Mutating an antibody Fv against 4-carboxymethyl-4-methylbutenolide mutase

A surface that mixes acidic, basic and nonpolar side chains poses an awkward problem: a binder has to cover the greasy parts without stripping water from charges it cannot pair. The largely helical site studied here, on 4-carboxymethyl-4-methylbutenolide mutase from Pseudomonas reinekei, was such a surface. All structures and binding effects below were inferred by computation, not observed in experiments.

Target sequence: MIRILYLLVKPESMSHEQFRKECVVHFQMSAGMPGLHKYEVRLVAGNPTDTHVPYLDVGRIDAIGECWFASEEQYQVYMESDIRKAWFEHGKYFIGQLKPFVTEELV

Starting Fv: VH: QVQLVQSGAEVKKPGASVKVSCKASGYTFTDYYIHWVRQAPGQGLEWMGRILAGDGETKYAPRLQDRVTMTRDTSTSTVYMELSSLRSEDTAVYYCARPEFLTTSFLYWGQGTTVTVSS VL: DVVMTQSPLSLPVTLGQPASISCKSSQSLLEFFVGTFLNWFQQRPGQSPRRLIYEASKRSSGVPDRFSGSGSGTDFTLKISRVEAEDVGVYYCMQSYELPRTFGQGTRLEIK

Modelled complex:
């Protein structure tokens, strides 16, 4: 299973309430997405602030998205899809900044 | 290490068919597309199509789709490209290629197979 | 189909001098939040193509740092800062944005 994690920052011009609505729309658009096994999105509710912990300074993050793919072949099916390209055009509307992480299963 | 090893050179007459093999090693065969690209003498590169090694799904270049067939054998980790109704214009070096992990870019290439179509 | 146009088609260069190859696509190869689907290959005489650059500007492992890629959207450039004798060959750009994959015509680099 290939999993790609996304840190999301909303556009400065977009309210948190509108950003939340667009995250739900983006999730709904993911239904039946070619090559995609699962999509999940979570709003960031807060950050621990204890100064005795060496937290990584990443700035404000508004949401965390995640895509699952059963294989590299399914990832390529997804990448070739016009439906997926349209999905990313919606992302362009409601995502100000994006940081993806390709992960590998360790355990 | 990833390797793509192709079958040997072929000489064919117009109207015949040719079947070129590409044996993969060093990775999970069913996880990747294999693409085919050809190069006529002294000319550039032409994409012919690709096959999904896992389920055998294919897409072909529109110019070739009536004449090209790609198959695979998962038990031998081998893909095949067959070109029928050969013409002199099909004289070329034929390459198989595989994309790099989570890219669309061809990192790995076979050594090439020369196909000569002559009367 | 995306048409890829390279210039020049022939590039004689003096050893140690810079070289620059242009590639233009008939449509944007940039996809927001994914990257740029432009690749550069080197083909030395009698050899298979070798990938030099992917995602417009990322150098493949083992490719010397005298090779660099740049550009955005539809206009791309491969640069060699100082040409060496081993750089002789044909250079191709390729778009991997959609199927069919399409290549530029190739640029033949020669030492003059």
């Amino acid at each position: 299973m290939i999993r790609i994690l996304y840190l999301l920052v909303k556009p400065e011009s977009m309210s948190h309430e509108q950003f939340r609505k667009e995250c739900v729309v983006h999730f709904q658009m993911s239904a039946g997405m070619p090559g995609l096994h699962k999509y999940e999105v979570r709003l960031v509710a807060g950050n621990p602030t204890d100064t005795h912990v060496p937290y990584l300074d990443v700035g404000r993050i508004d949401a965390i998205g995640e895509c699952w793919f059963a294989s590299e072949e399914q990832y390529q099916v997804y990448m070739e899809s016009d439906i997926r390209k349209a999905w990313f055009e919606h992302g362009k509307y409601f995502i100000g900044q994006l940081k993806p992480f390709v992960t590998e299963e360790l355990v | 290490q990833v390797q793509l090893v192709q079958s040997g050179a072929e000489v064919k007459k117009p109207g015949a068919s040719v079947k070129v093999s590409c044996k993969a090693s060093g990775y999970t065969f069913t996880d990747y597309y294999i693409h085919w690209v050809r190069q006529a003498p002294g000319q550039g590169l032409e994409w012919m199509g690709r096959i999904l090694a896992g389920d055998g799904e294919t897409k072909y270049a529109p110019r070739l789709q009536d004449r090209v067939t790609m198959t695979r054998d998962t038990s031998t980790s081998t893909v095949y490209m067959e070109l029928s109704s050969l013409r002199s214009e099909d004289t070329a070096v034929y390459y198989c290629a595989r994309p790099e992990f989570l890219t669309t870019s061809f990192l790995y290439w076979g050594q090439g197979t020369t196909v000569t179509v002559s009367s | 189909d995306v048409v890829m146009t390279q210039s020049p088609l022939s590039l004689p260069v003096t050893l140690g001098q810079p070289a620059s190859i242009s590639c233009k696509s008939s449509q944007s190869l940039l996809e927001f939040f994914v990257g740029t689907f432009l690749n550069w290959f080197q083909q030395r005489p009698g050899q298979s193509p070798r990938r030099l650059i992917y995602e417009a500007s990322k150098r493949s492992s083992g490719v010397p740092d005298r090779f660099s890629g740049s550009g955005s959207g539809t206009d791309f450039t491969l640069k060699i800062s100082r040409v060496e004798a081993e750089d002789v060959g044909v250079y191709y750009c390729m778009q991997s944005y959609e199927l069919p994959r399409t290549f530029g015509q190739g640029t033949r680099l020669e030492i003059k």

Binder residues carry the prefix VH or VL and are numbered sequentially along each chain; residues without a prefix belong to the target. Each variant was made from and compared with the parent, the best design up to that point.

VH D31Y, in CDR-H1, was expected to leave affinity about the same. The tyrosine kept the backbone-to-backbone hydrogen bond with E73 and added packing against E72. However, VH A53 and VH G54 lost their backbone bonds to E73, which may have cancelled the gain. The parent was retained.

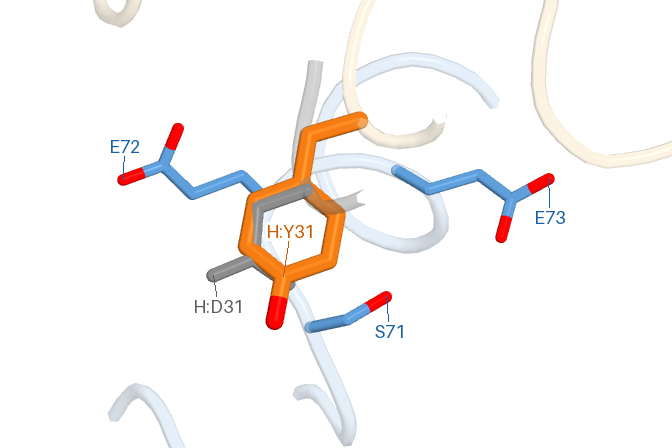
VH D31Y near S71, E72 and E73, with the old side chain in gray, the new one in orange and target residues in blue. Each close-up shows one of several predicted models, with close polar atoms joined by dashes; the text goes by what most predictions agree on, which may be fewer bonds.

VL F32Q, in CDR-L1, was expected to reduce affinity and was dropped. Both side chains lay against K92, but a flat ring probably covers the hydrocarbon stem of a lysine better than a polar amide does. VL V34 also lost contact with M79.

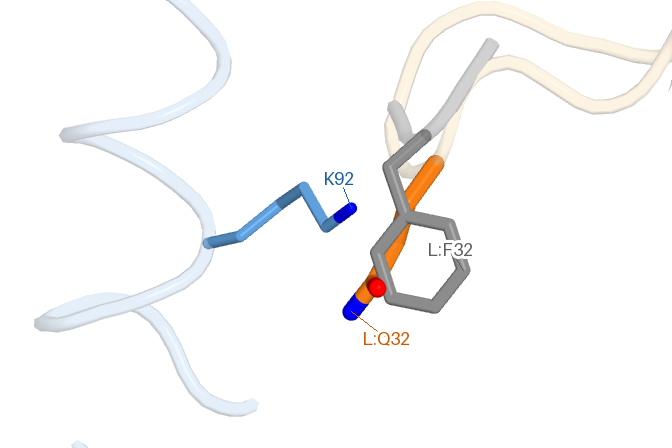
VL F32Q beside target K92.

For VL F33K, the expectation was a large reduction in affinity. The phenylalanine had rested on G91, K92, I95 and L98, whereas the lysine variant could not be placed reliably on the target and was discarded. A charge is presumably a poor substitute for a ring on this mostly nonpolar patch.

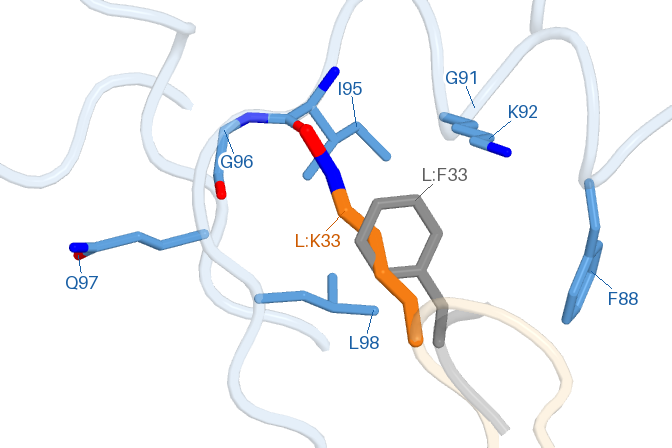
VL F33K with target F88, G91, K92, I95 and L98.

With VL Y97L, in CDR-L3, expected affinity hardly moved, so the tyrosine stayed. Its backbone hydrogen bond to K85 gave way to a glancing contact, while VH Y33 gained a bond to E80. The K85 bond thus seemed replaceable.

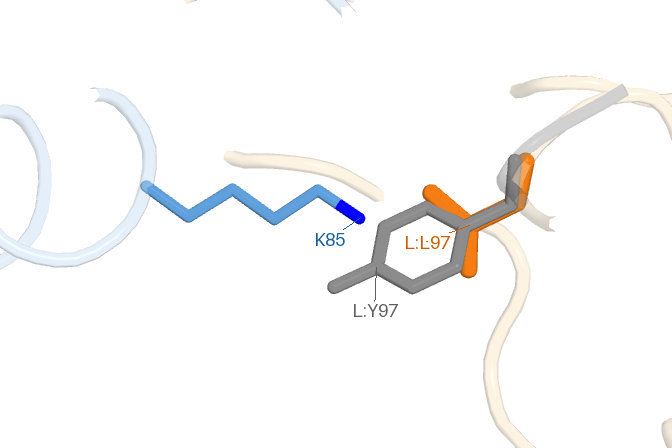
VL Y97L beside target K85.

VH L52Y, in CDR-H2, was predicted to be neutral for affinity and was not kept. Either side chain leaned on E73. With tyrosine, the backbone bonds from VH D31, VH A53 and VH G54 to E73 disappeared and VL F33 reached F88. The contacts did not explain why those losses cost so little.

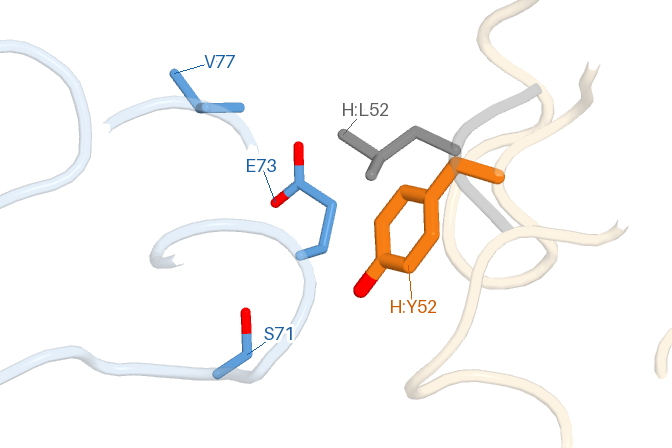
VH L52Y with target S71, E73 and V77.

VH L102Y, in CDR-H3, was expected to reduce affinity sharply. Leucine had nestled among I2, Y75 and V102 while its backbone bonded to E72. No dependable binding arrangement emerged for tyrosine, perhaps because its rigid, hydroxyl-tipped ring suited this nonpolar cluster poorly. Leucine remained.

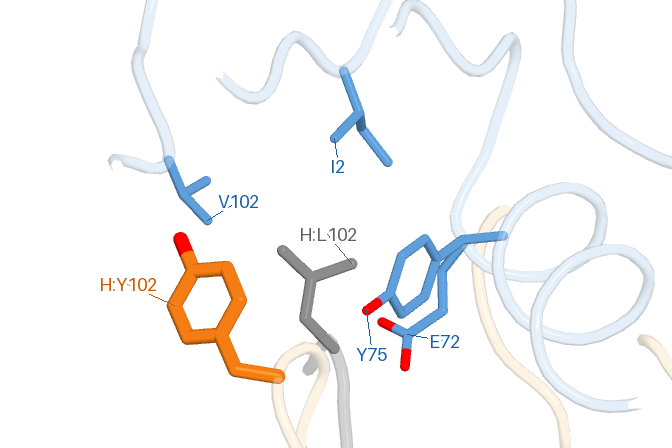
VH L102Y with target I2, E72, Y75 and V102.

VH D55E, in CDR-H2, was expected to enhance affinity, and this variant became the parent. Aspartate had only grazed E73. Glutamate made a backbone hydrogen bond to E73 and another hydrogen bond to Q74. The reach of one more methylene apparently outweighed having a negative charge close to E73.

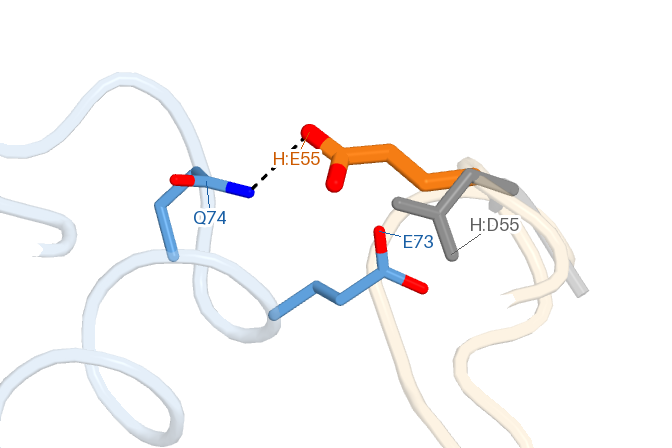
VH D55E beside target E73 and Q74.

Together, VL F32E, VL V34M and VL L99K were expected to reduce affinity, and none was carried forward. VL E32 still lay on K92, VL M34 extended its position's contact from F88 to M79 and R84, and VL K99 turned a marginal contact with E80 into a salt bridge. Against that, VL E98 came near the like-charged D82, and VH E55 lost its backbone bond to E73. Removing the VL F32 ring may have hurt again, but no single mutation could be blamed.

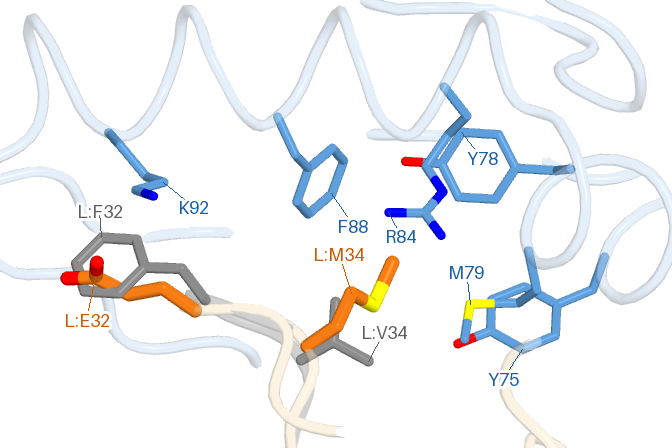
VL V34M and VL F32E with target M79, R84, F88 and K92.

VL F33Y lowered the expected affinity and was set aside. Tyrosine kept the packing against K92, I95 and L98 and bonded to the backbone of I95 and G96, but lost G91. The new bonds may not have repaid the cost of taking a hydroxyl out of water. As with lysine, this patch seemed to disfavor polarity.

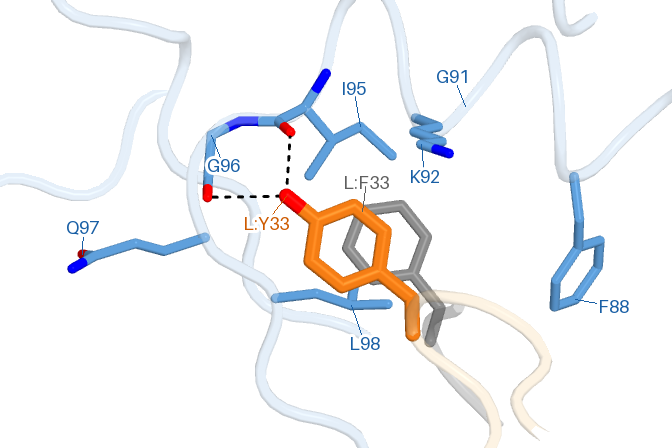
VL F33Y with target G91, K92, I95, G96 and L98.

VH T104W, in CDR-H3, was expected to reduce affinity and was not kept. Threonine had just brushed Q76, while tryptophan pressed against Q76 and M79. The Fv shifted, and VH D31, VH G54 and VH E55 lost their backbone bonds to E73. The added bulk probably bought local contact at the expense of the wider fit.

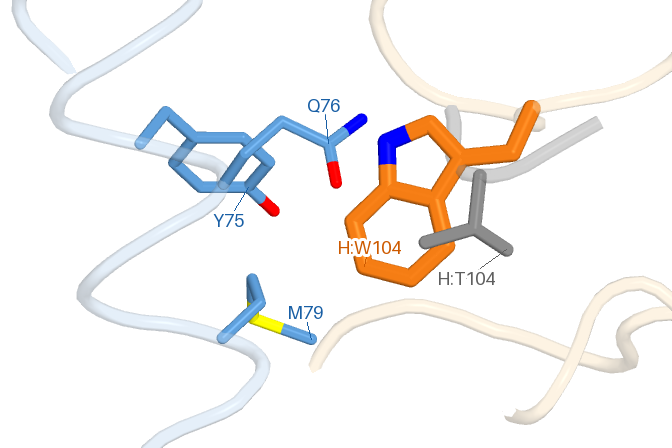
VH T104W with target Y75, Q76 and M79.

For VH E55S, a reduction in affinity was predicted, so glutamate stayed. Serine preserved the backbone bond to E73 and removed the charge repulsion, yet gave up the bond to Q74. Both serine and aspartate had now fared worse than glutamate, suggesting that length mattered more than charge here.

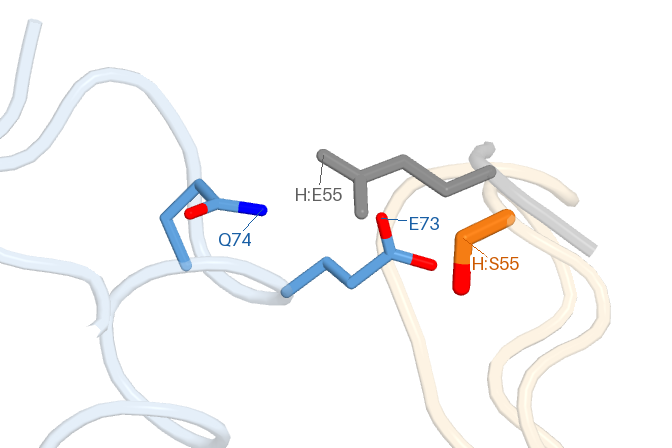
VH E55S beside target E73 and Q74.

VH T103S, in CDR-H3, was expected to have little effect on affinity, and the parent stood. The hydrogen bond to Q76 came from the backbone and survived, consistent with the threonine methyl contributing little.

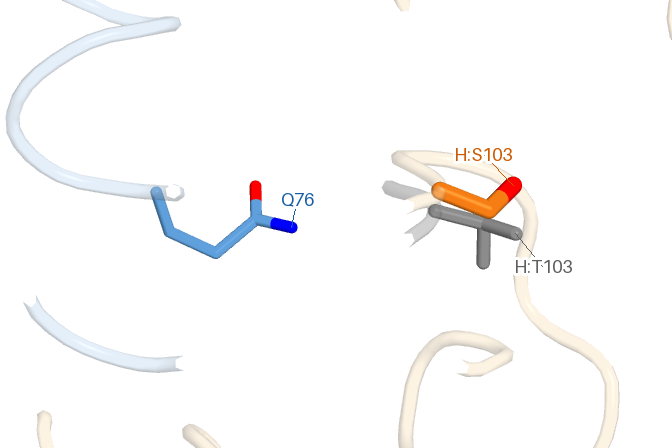
VH T103S beside target Q76.

The combination of VH Y33V, VH E100G and VH T103S was expected to enhance affinity greatly and became the parent. VH V33 kept the packing against Q76 without tyrosine's hydrogen bond. VH G100, like the glutamate before it, scarcely met E72, and VH S103 held the backbone bond to Q76. VH K59 gained a salt bridge with E80 and VH F101 reached V102, but both contacts had also appeared with VH T103S alone, so they did not explain the gain. Removing an acid near E72, or trimming a bulky ring, may have helped, though neither mutation was tested separately.

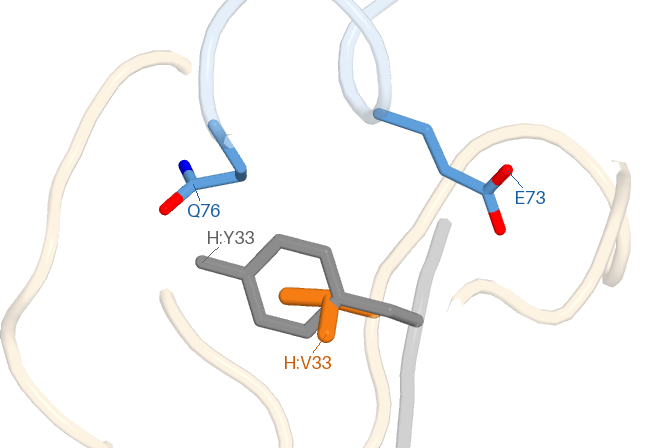
VH Y33V with target E73 and Q76.

VH L102W was expected to reduce affinity and was discarded. Tryptophan retained leucine's contacts and added I4 and F69, while neighboring VH F101 lost V102. Since tyrosine had also fared poorly, the cluster seemed to prefer a compact aliphatic side chain to a large ring, even one touching more residues.

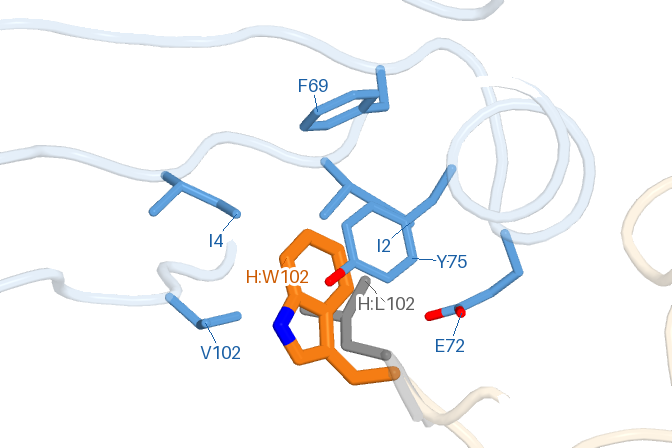
VH L102W with target I2, I4, F69, E72, Y75 and V102.

No appreciable change in affinity was expected from VL F32Y, and phenylalanine was kept. Tyrosine lay against K92 as before, and VL E31 gained a salt bridge with K85. Set beside the glutamine result, this suggested that the ring mattered and a hydroxyl was tolerated.

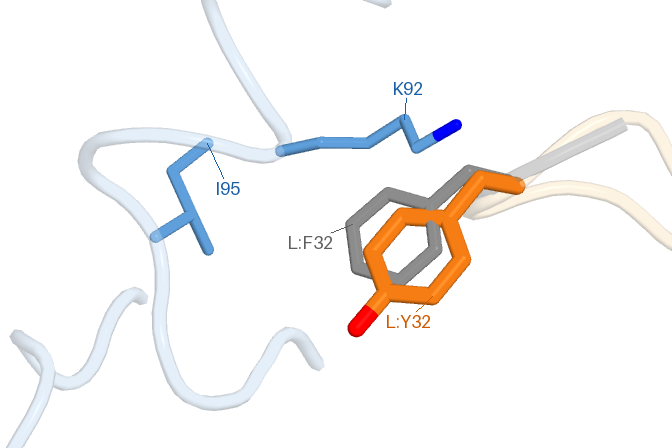
VL F32Y with target K92 and I95.

VH Y32R, VH R50H and VH F101N, made together, were expected to reduce affinity and were dropped. VH R32 still rested on E72, but VH H50 lacked arginine's salt bridge to E80, and VH N101 traded packing on V102 for a faint contact with E72. The VH K59 bridge to E80 also went, although VL R101 formed one. Poorer charge pairing and lost nonpolar contact were both plausible causes.

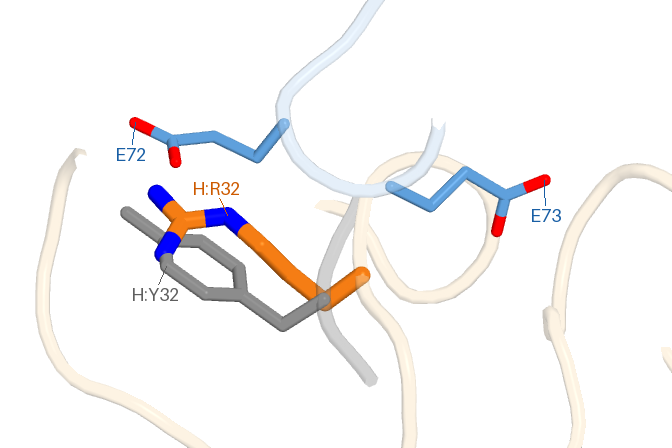
VH Y32R beside target E72 and E73.

VL T36I, in CDR-L1, was expected to enhance affinity slightly and was carried forward. Neither residue made a persistent contact with the target, so the contacts offered no explanation. An indirect effect on the loop's shape was possible.

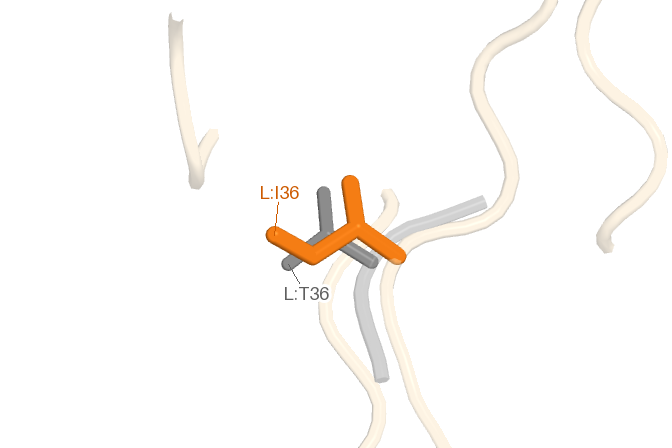
VL T36I, with no target residue near enough to be drawn.

On its own, VL V34M left expected affinity essentially unchanged and was not adopted. Methionine again added M79 and R84 to valine's contact with F88, and VH E55 again lost its backbone bond to E73. The broader packing may simply have offset that loss.

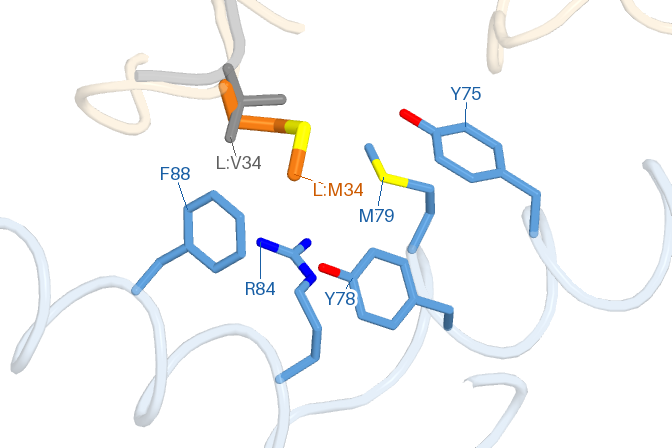
VL V34M with target Y75, Y78, M79, R84 and F88.

The best design overall carried VH Y33V, VH D55E, VH E100G, VH T103S and VL T36I. Its interface was modelled with confidence, and its expected affinity was far above that of the starting Fv.

Final Fv: VH: QVQLVQSGAEVKKPGASVKVSCKASGYTFTDYVIHWVRQAPGQGLEWMGRILAGEGETKYAPRLQDRVTMTRDTSTSTVYMELSSLRSEDTAVYYCARPGFLSTSFLYWGQGTTVTVSS VL: DVVMTQSPLSLPVTLGQPASISCKSSQSLLEFFVGIFLNWFQQRPGQSPRRLIYEASKRSSGVPDRFSGSGSGTDFTLKISRVEAEDVGVYYCMQSYELPRTFGQGTRLEIK

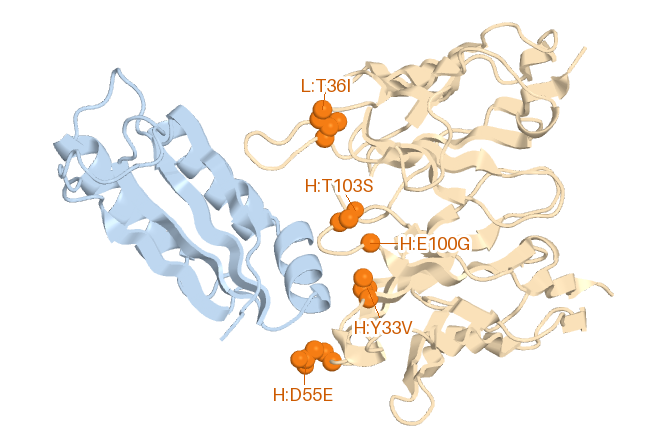
The final complex, with the target in pale blue, the binder in pale orange and side chains that differ from the start as orange spheres.

The predictions favored a binder with two closely fitted nonpolar anchors: leucine at VH 102 against I2, Y75 and V102, and phenylalanine at VL 33 against G91, K92, I95 and L98. They also favored an aromatic ring at VL 32, either phenylalanine or tyrosine, over K92. Around these anchors, backbone groups of the VH loops bonded to E72, E73 and Q76, basic VH R50 and VH K59 paired with E80, and acidic VL E31 paired with R84. Glutamate was preferred to shorter residues at VH 55, although its bond to Q74 did not persist in the final model. Smaller residues at VH 33, VH 100 and VH 103 were favored as a set.

The predictions argued against charge or a hydroxyl at VL 33, a polar chain in place of the ring at VL 32, and large aromatics at VH 102 or VH 104. Extra contacts alone did not reliably enhance expected affinity, particularly when they came with the loss of backbone bonds to E73.